The starting design is a nanobody against an anti-sigma regulatory factor (Ser/Thr protein kinase) from Methanoregula.

Target sequence: MSERPAALSIRSDINEIPRVSDLIESVMQGHQFPDEDILDTQLAVEEVVTNVIMHGYGEAGGEILVSLSYHADESAMEIRVEDSAEPFDPLSLPEPDISASIDDRKIGGLGIFLTRQVMDDIRYRYEDNKNVLILKKKRSG

Starting nanobody sequence: QLQLVESGGGLVQAGGSMRLSCAASRNIRFFEVGWHRQAPGKQRELVANIVGKSIVYADSVKGRFTISRDNTKNTVYLQMNSLKVEDTAVYYCAALDVLGNPEYWGQGTQVTVSS

All structures and binding outcomes here are computed, with nothing measured. Residues are numbered sequentially along each chain, not by an antibody scheme.

The nanobody sits across a helical surface and a neighbouring loop. On the helices, its F30 (CDR1) meets target L43, S54 (CDR2) meets target F113 and Q117, and V98 (CDR3) meets target G111 and L114. The target loop, from I98 to I107, lies against CDR and framework residues alike: binder H36 and W105 contact target I102, while binder E32 and R44 form salt bridges with target R105 and D103, respectively. This design is the first incumbent, and each candidate is built from the incumbent of the moment and compared with it.

## Candidate 1: F30Y

Binder F30 rests against target L43. With tyrosine in its place, the candidate ranks better and becomes the incumbent. The ring keeps target L43 and reaches L114, and Y30 hydrogen-bonds to both the side chain and backbone of target D40. The added hydroxyl probably anchors the ring at the polar edge of a hydrophobic patch.

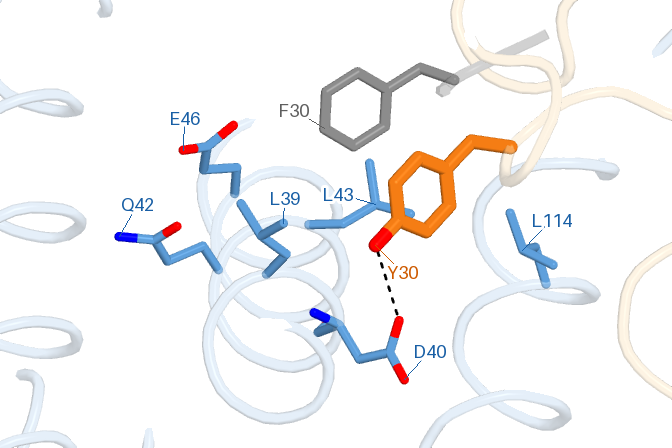
F30Y, with the old side chain in gray, the new one in orange and target residues, including D40, L43 and L114, in blue. The close-ups each come from a single predicted structure, whose polar contacts are dashed; a bond that most other predictions lack is treated as absent in the text.

## Candidate 2: S54G and V56G

In CDR2, S54 touches target F113 and hydrogen-bonds to Q117, while V56 lies on target I98 and S99. Replacing both with glycine sharply decreases predicted affinity. No reliable pose emerges. Lost packing and a more flexible backbone are plausible causes, but the two replacements cannot be separated.

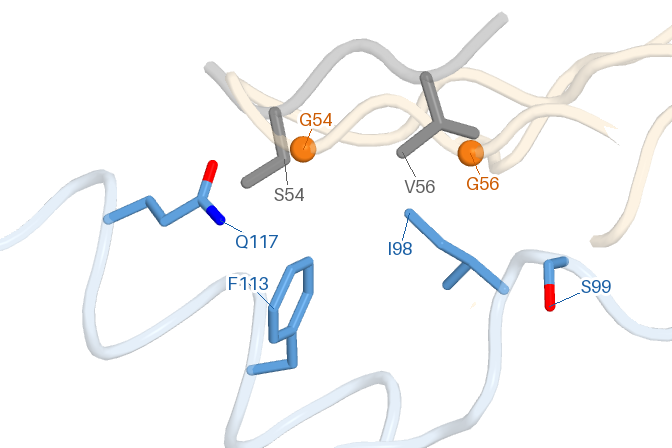
S54G and V56G beside target I98, S99, F113 and Q117.

## Candidate 3: L96F

L96 in CDR3 sits against target I107 and L110. The phenylalanine candidate ranks far worse and cannot be placed with confidence. Both side chains are hydrophobic, so the likely problem is fitting a larger, rigid ring into this space.

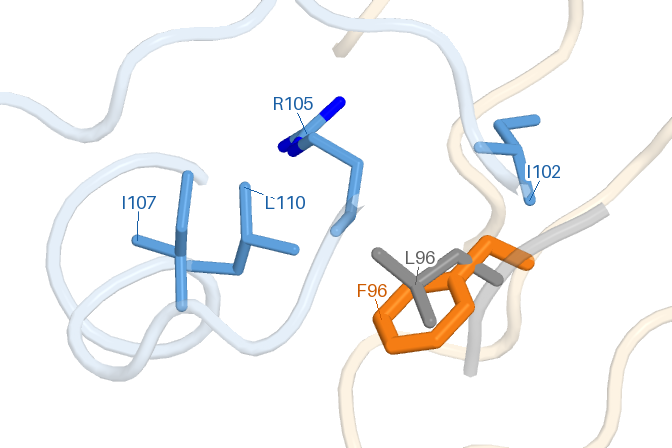
L96F among target I102, R105, I107 and L110.

## Candidate 4: R29H and G52N

R29 in CDR1 forms salt bridges with target E36 and D40, and G52 in CDR2 only grazes target L114 and Q117. Together, the replacements are expected to reduce affinity, and the pose is uncertain. Histidine, shorter and mostly neutral, would struggle to keep those bridges, though the asparagine may also contribute.

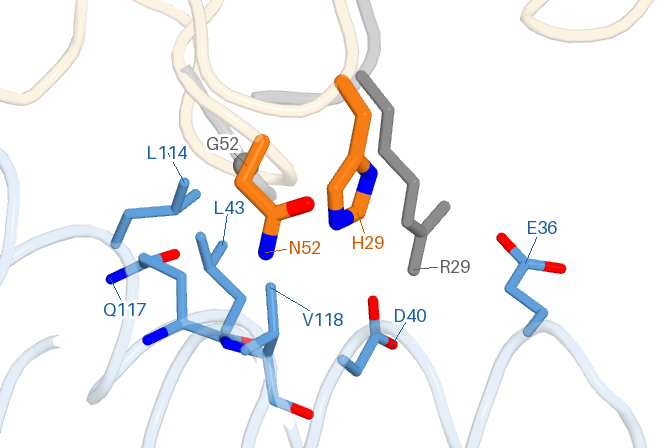
R29H and G52N laid onto the incumbent's pose, near target E36, D40, L114 and Q117.

## Candidate 5: E32R

This replacement reverses the charge of E32, the CDR1 partner of target R105. Predicted affinity decreases. The arginine finds hydrogen bonds to the target backbone at I98 and A100 and touches I107, but these apparently do not repay losing a salt bridge and bringing two positive charges together.

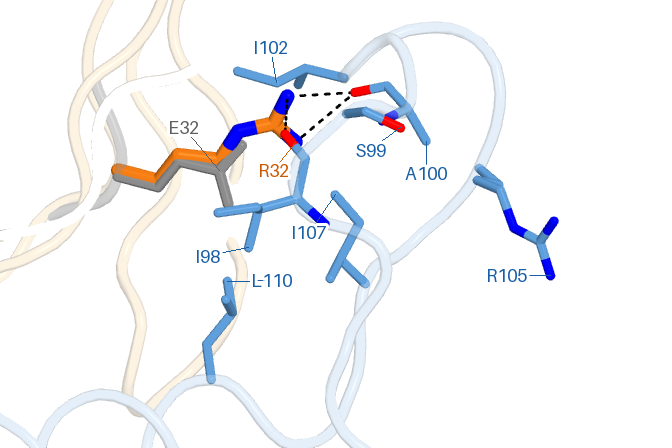
E32R with target I98, A100, R105 and I107.

## Candidate 6: L99V

L99 in CDR3 contacts target L43 and E47. Shortened to valine, it gives a candidate that ranks about the same, so the incumbent stays. Valine only brushes target L43, which suggests that the leucine's contacts contribute little.

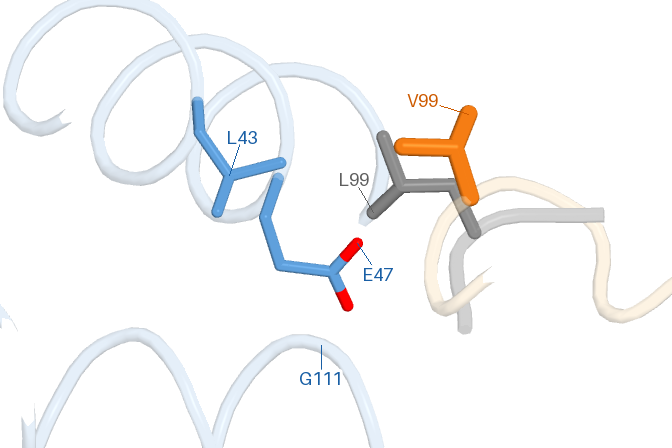
L99V near target L43, E47 and G111.

## Candidate 7: G52E

Binder G52, scarcely in contact with target L114 and Q117, becomes glutamate. Predicted affinity is essentially unchanged, and the replacement is not kept. The new side chain lies against target L114, Q117 and V118. There is evidently room here, but the cost of putting a charge on a largely nonpolar surface may cancel the added packing.

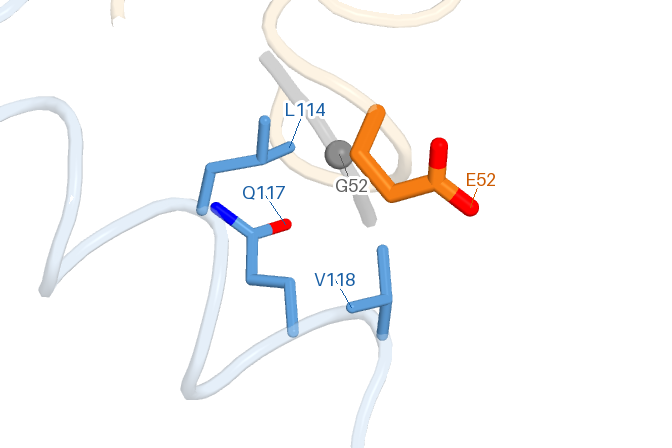
G52E against target L114, Q117 and V118.

## Candidate 8: N49A and K53Q

In CDR2, N49 hydrogen-bonds to the backbone of target I98, and K53 uses its own backbone to bond to target Q117. This candidate is expected to be a much weaker binder and has no dependable pose. Alanine cannot make a side-chain hydrogen bond, whereas glutamine could keep a backbone one. That casts suspicion on N49A, although neither replacement is tested alone.

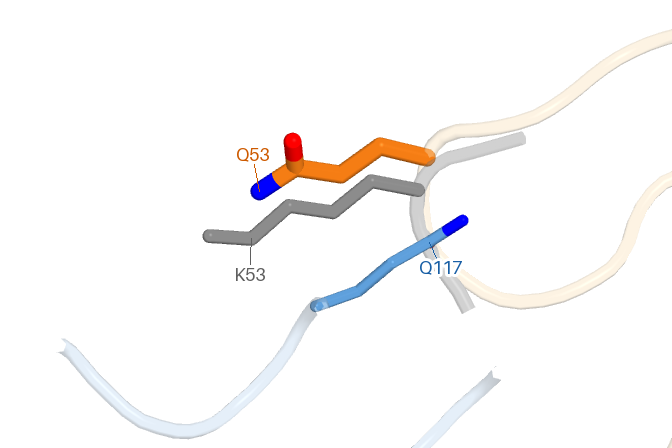
K53Q beside target Q117.

## Candidate 9: S54V

Binder S54 contacts target F113 and hydrogen-bonds to Q117. Valine here increases predicted affinity and joins Y30 in the new incumbent. It gives up the hydrogen bond and packs against target I98 and F113. Nearby, binder V51 gains contact with target L110 and a backbone hydrogen bond to Q117. A nonpolar side chain seems to suit this junction between the target's loop and helix.

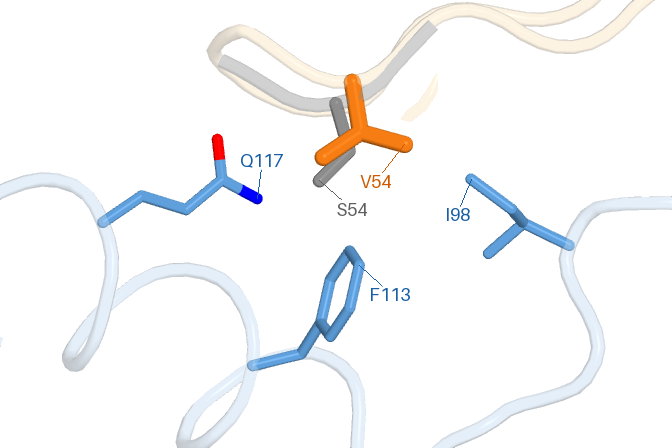
S54V with target I98, F113 and Q117.

## Candidate 10: R29G

Glycine removes the binder side chain that bridges to target E36 and D40. The candidate ranks far worse, with no trustworthy pose. As a single replacement, it shows that R29 matters to the prediction, most likely through charge pairing, though glycine may also loosen CDR1.

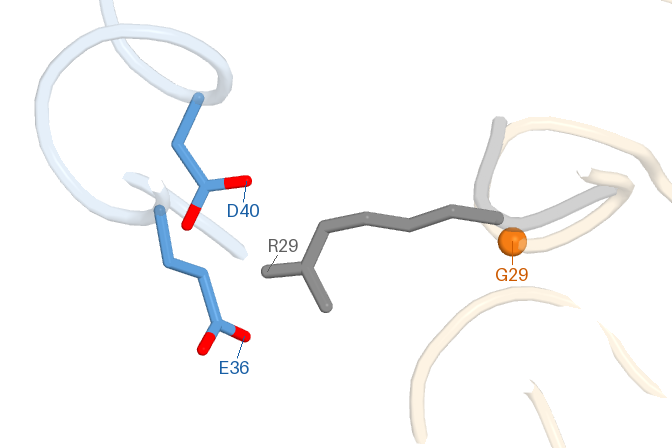
R29G laid onto the incumbent's pose, facing target E36 and D40.

## Candidate 11: Y30I and V51H

Binder Y30 hydrogen-bonds to target D40 and touches L39, L43 and L114, while binder V51 nestles among target I98, L110 and F113. The pair of replacements is expected to reduce affinity greatly, and the pose is unresolved. Either could be responsible: isoleucine lacks the ring and hydroxyl, and histidine brings polar bulk into a hydrophobic site.

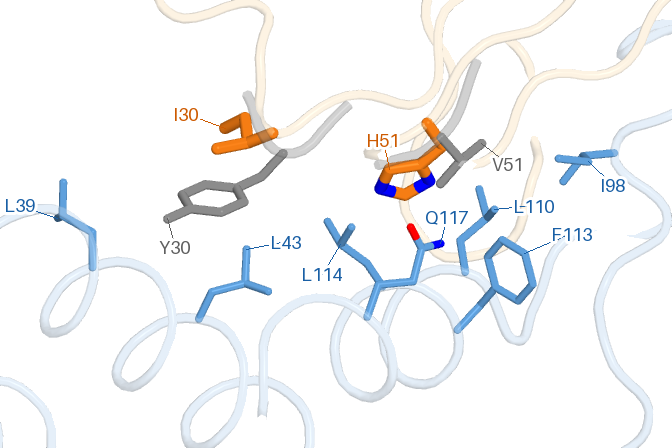
Y30I and V51H laid onto the incumbent's pose, with target L39, L43, I98, L110 and F113.

## Candidate 12: E32I and G52A

Binder E32 pairs with target R105, and binder G52 is just within reach of target L114 and Q117. With both replaced, the candidate ranks worse. The isoleucine contacts target I102 and L110, and the alanine meets target Q117. Meanwhile, binder V51 loses its contact with target L110 and its bond to Q117. The missing salt bridge is a likely cost, consistent with E32R, but G52A may share the blame.

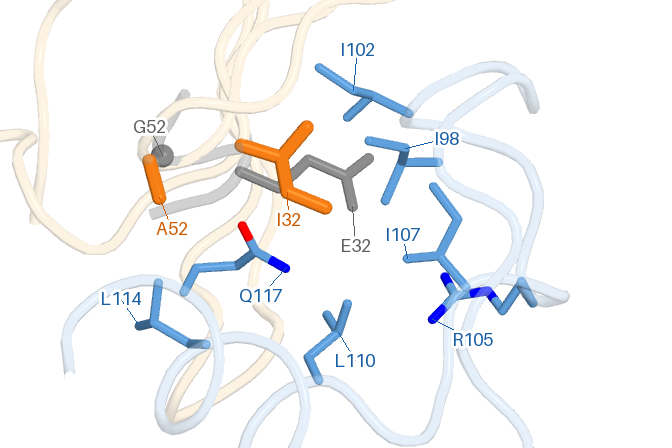
E32I and G52A near target I102, R105, L110 and Q117.

## Candidate 13: V51L

Binder V51, set among target I98, L110 and F113, grows by one carbon to leucine. Predicted affinity decreases steeply, and no convincing pose is found. The site may be too tight for a longer, differently branched side chain.

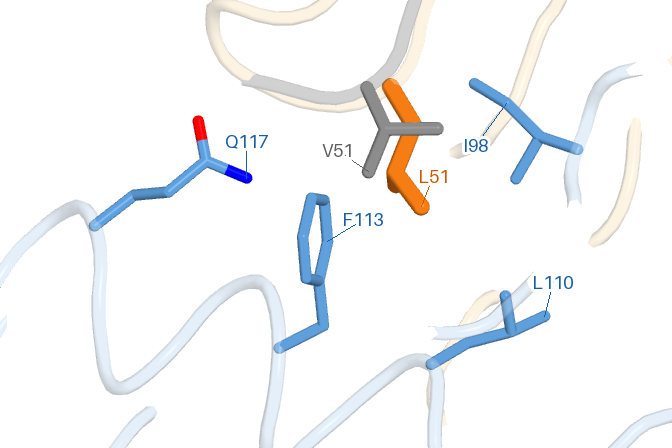
V51L among target I98, L110, F113 and Q117.

## Candidate 14: G52Y and E103P

Binder G52 makes only marginal contact with target L114 and Q117. In CDR3, E103 touches target I102 but lies near the like charge of target D103. The candidate ranks far better, and both replacements pass into the incumbent.

Y52 covers target Q117 and V118 and hydrogen-bonds to D40, while P103 packs against target I102 and I107. Binder Y30 gains a hydrogen bond to the backbone of target L39, although binder V51 and K53 lose their backbone bonds to target Q117. Tyrosine probably fills vacant space, and proline probably relieves repulsion and may stiffen CDR3. Their separate shares are unknown.

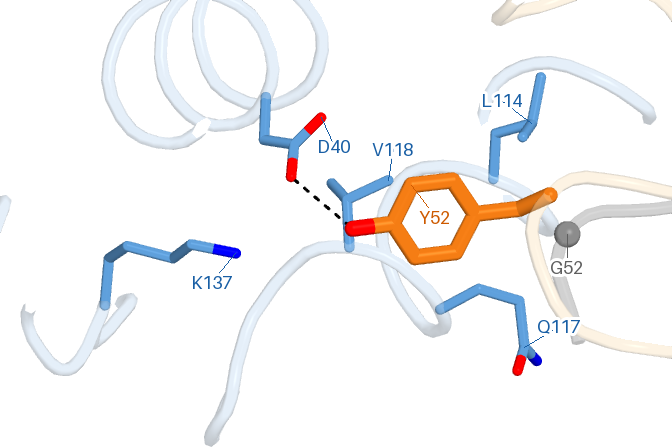
G52Y with target D40, L114, Q117, V118 and K137.

## Candidate 15: D97I

D97 in CDR3 hardly reaches target L110. With isoleucine there, the nanobody is expected to be a much weaker binder. The new residue is just as peripheral, and its own contacts do not explain the drop. Binder Y30 loses its bond to target L39, and binder E32 and V98 lose contact with target L110, so the aspartate may help hold the binding loops in shape.

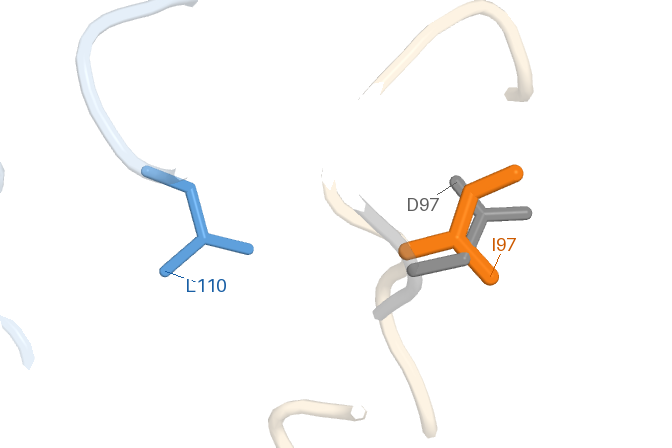
D97I beside target L110.

## Candidate 16: R29T and Y30F

Binder R29 bridges to target E36 and D40, and its neighbour Y30 hydrogen-bonds to target L39 and D40. Replacing both gives a candidate that ranks far worse. Threonine makes no consistent contact, and phenylalanine retains only target L43. CDR1 appears to have lost its polar hold on the helix, in agreement with the single replacements at each position.

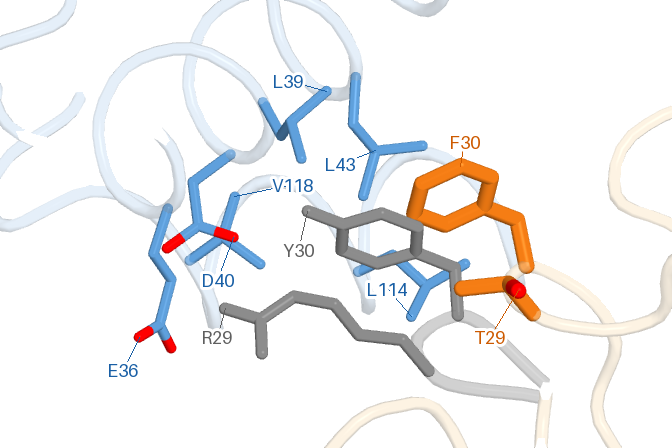
R29T and Y30F near target E36, L39, D40 and L43.

## Candidate 17: V51L alongside Y52 and P103

In the present incumbent, V51 touches target L114 as well as I98, L110 and F113. Leucine is again expected to reduce affinity, though less severely than before. It keeps the three helical contacts but loses target I98, and binder Y30 loses its bond to target L39. Compact valine seems to fit better between loop and helix.

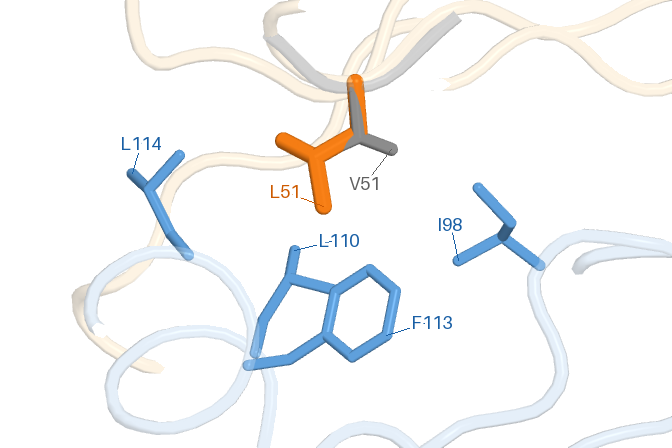
V51L with target I98, L110, F113 and L114.

## Candidate 18: N49G and V56K

Binder N49 hydrogen-bonds to the backbone of target I98, and binder V56 rests on target I98 and S99. With glycine and lysine in their places, predicted affinity decreases. Glycine has no stable contact, and lysine keeps only target I98. A looser grip on the target loop is the likely cause, with neither replacement singled out.

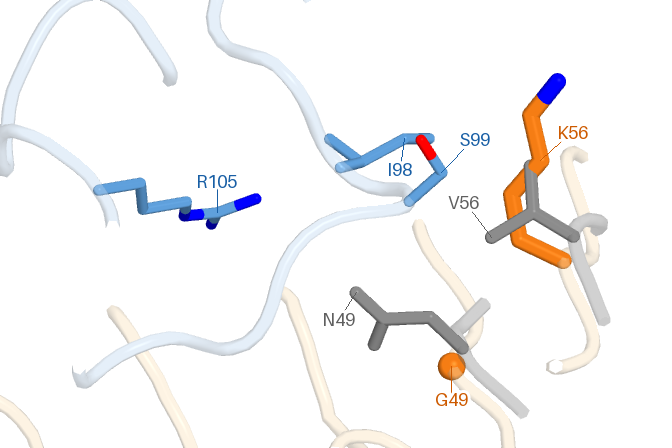
N49G and V56K near target I98, S99 and R105.

## The best design and what the target favors

The best design is candidate 14, which carries F30Y, G52Y, S54V and E103P. It ranks far better than the start, and its interface is predicted with confidence.

Final nanobody sequence: QLQLVESGGGLVQAGGSMRLSCAASRNIRYFEVGWHRQAPGKQRELVANIVYKVIVYADSVKGRFTISRDNTKNTVYLQMNSLKVEDTAVYYCAALDVLGNPPYWGQGTQVTVSS

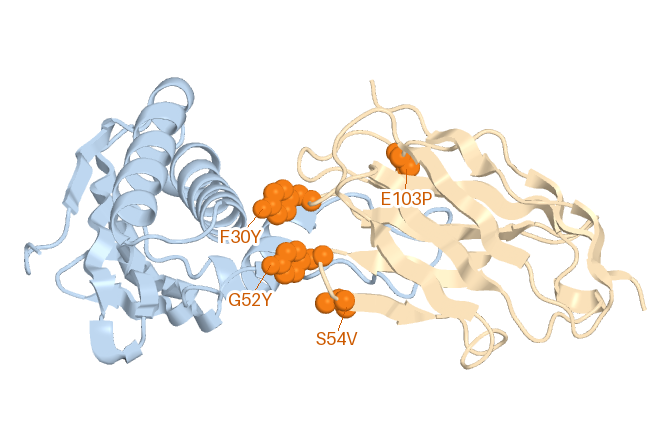
The whole final complex, with the target in pale blue, the binder in pale orange and side chains that differ from the start as orange spheres.

At the target's acidic E36 and D40, the predictions favor a long, positive arginine at binder position 29 and tyrosine at 30, whose ring packs while its hydroxyl forms hydrogen bonds. A second tyrosine at binder 52 also reaches target D40, and is favored together with an uncharged proline at binder 103, beside the target loop.

On the hydrophobic surface of target I98, I107, L110, F113 and L114, they favor closely fitting aliphatic side chains: valine at binder 51 and 54, and leucine at 96. Along the loop, they favor an acidic binder residue 32 opposite target R105 and, on the evidence of paired replacements, keeping binder N49 and V56. The framework contacts from H36, R44, L46 and W105 persist but are untested.

The changes to avoid in the binder, by these predictions, are breaking the salt bridges at 29 and 32, adding bulk at 51 or 96, and stripping CDR2 side chains down to glycine. Visible contact is an imperfect guide: binder L99 can be shortened with no clear effect, whereas the peripheral D97 is best left in place.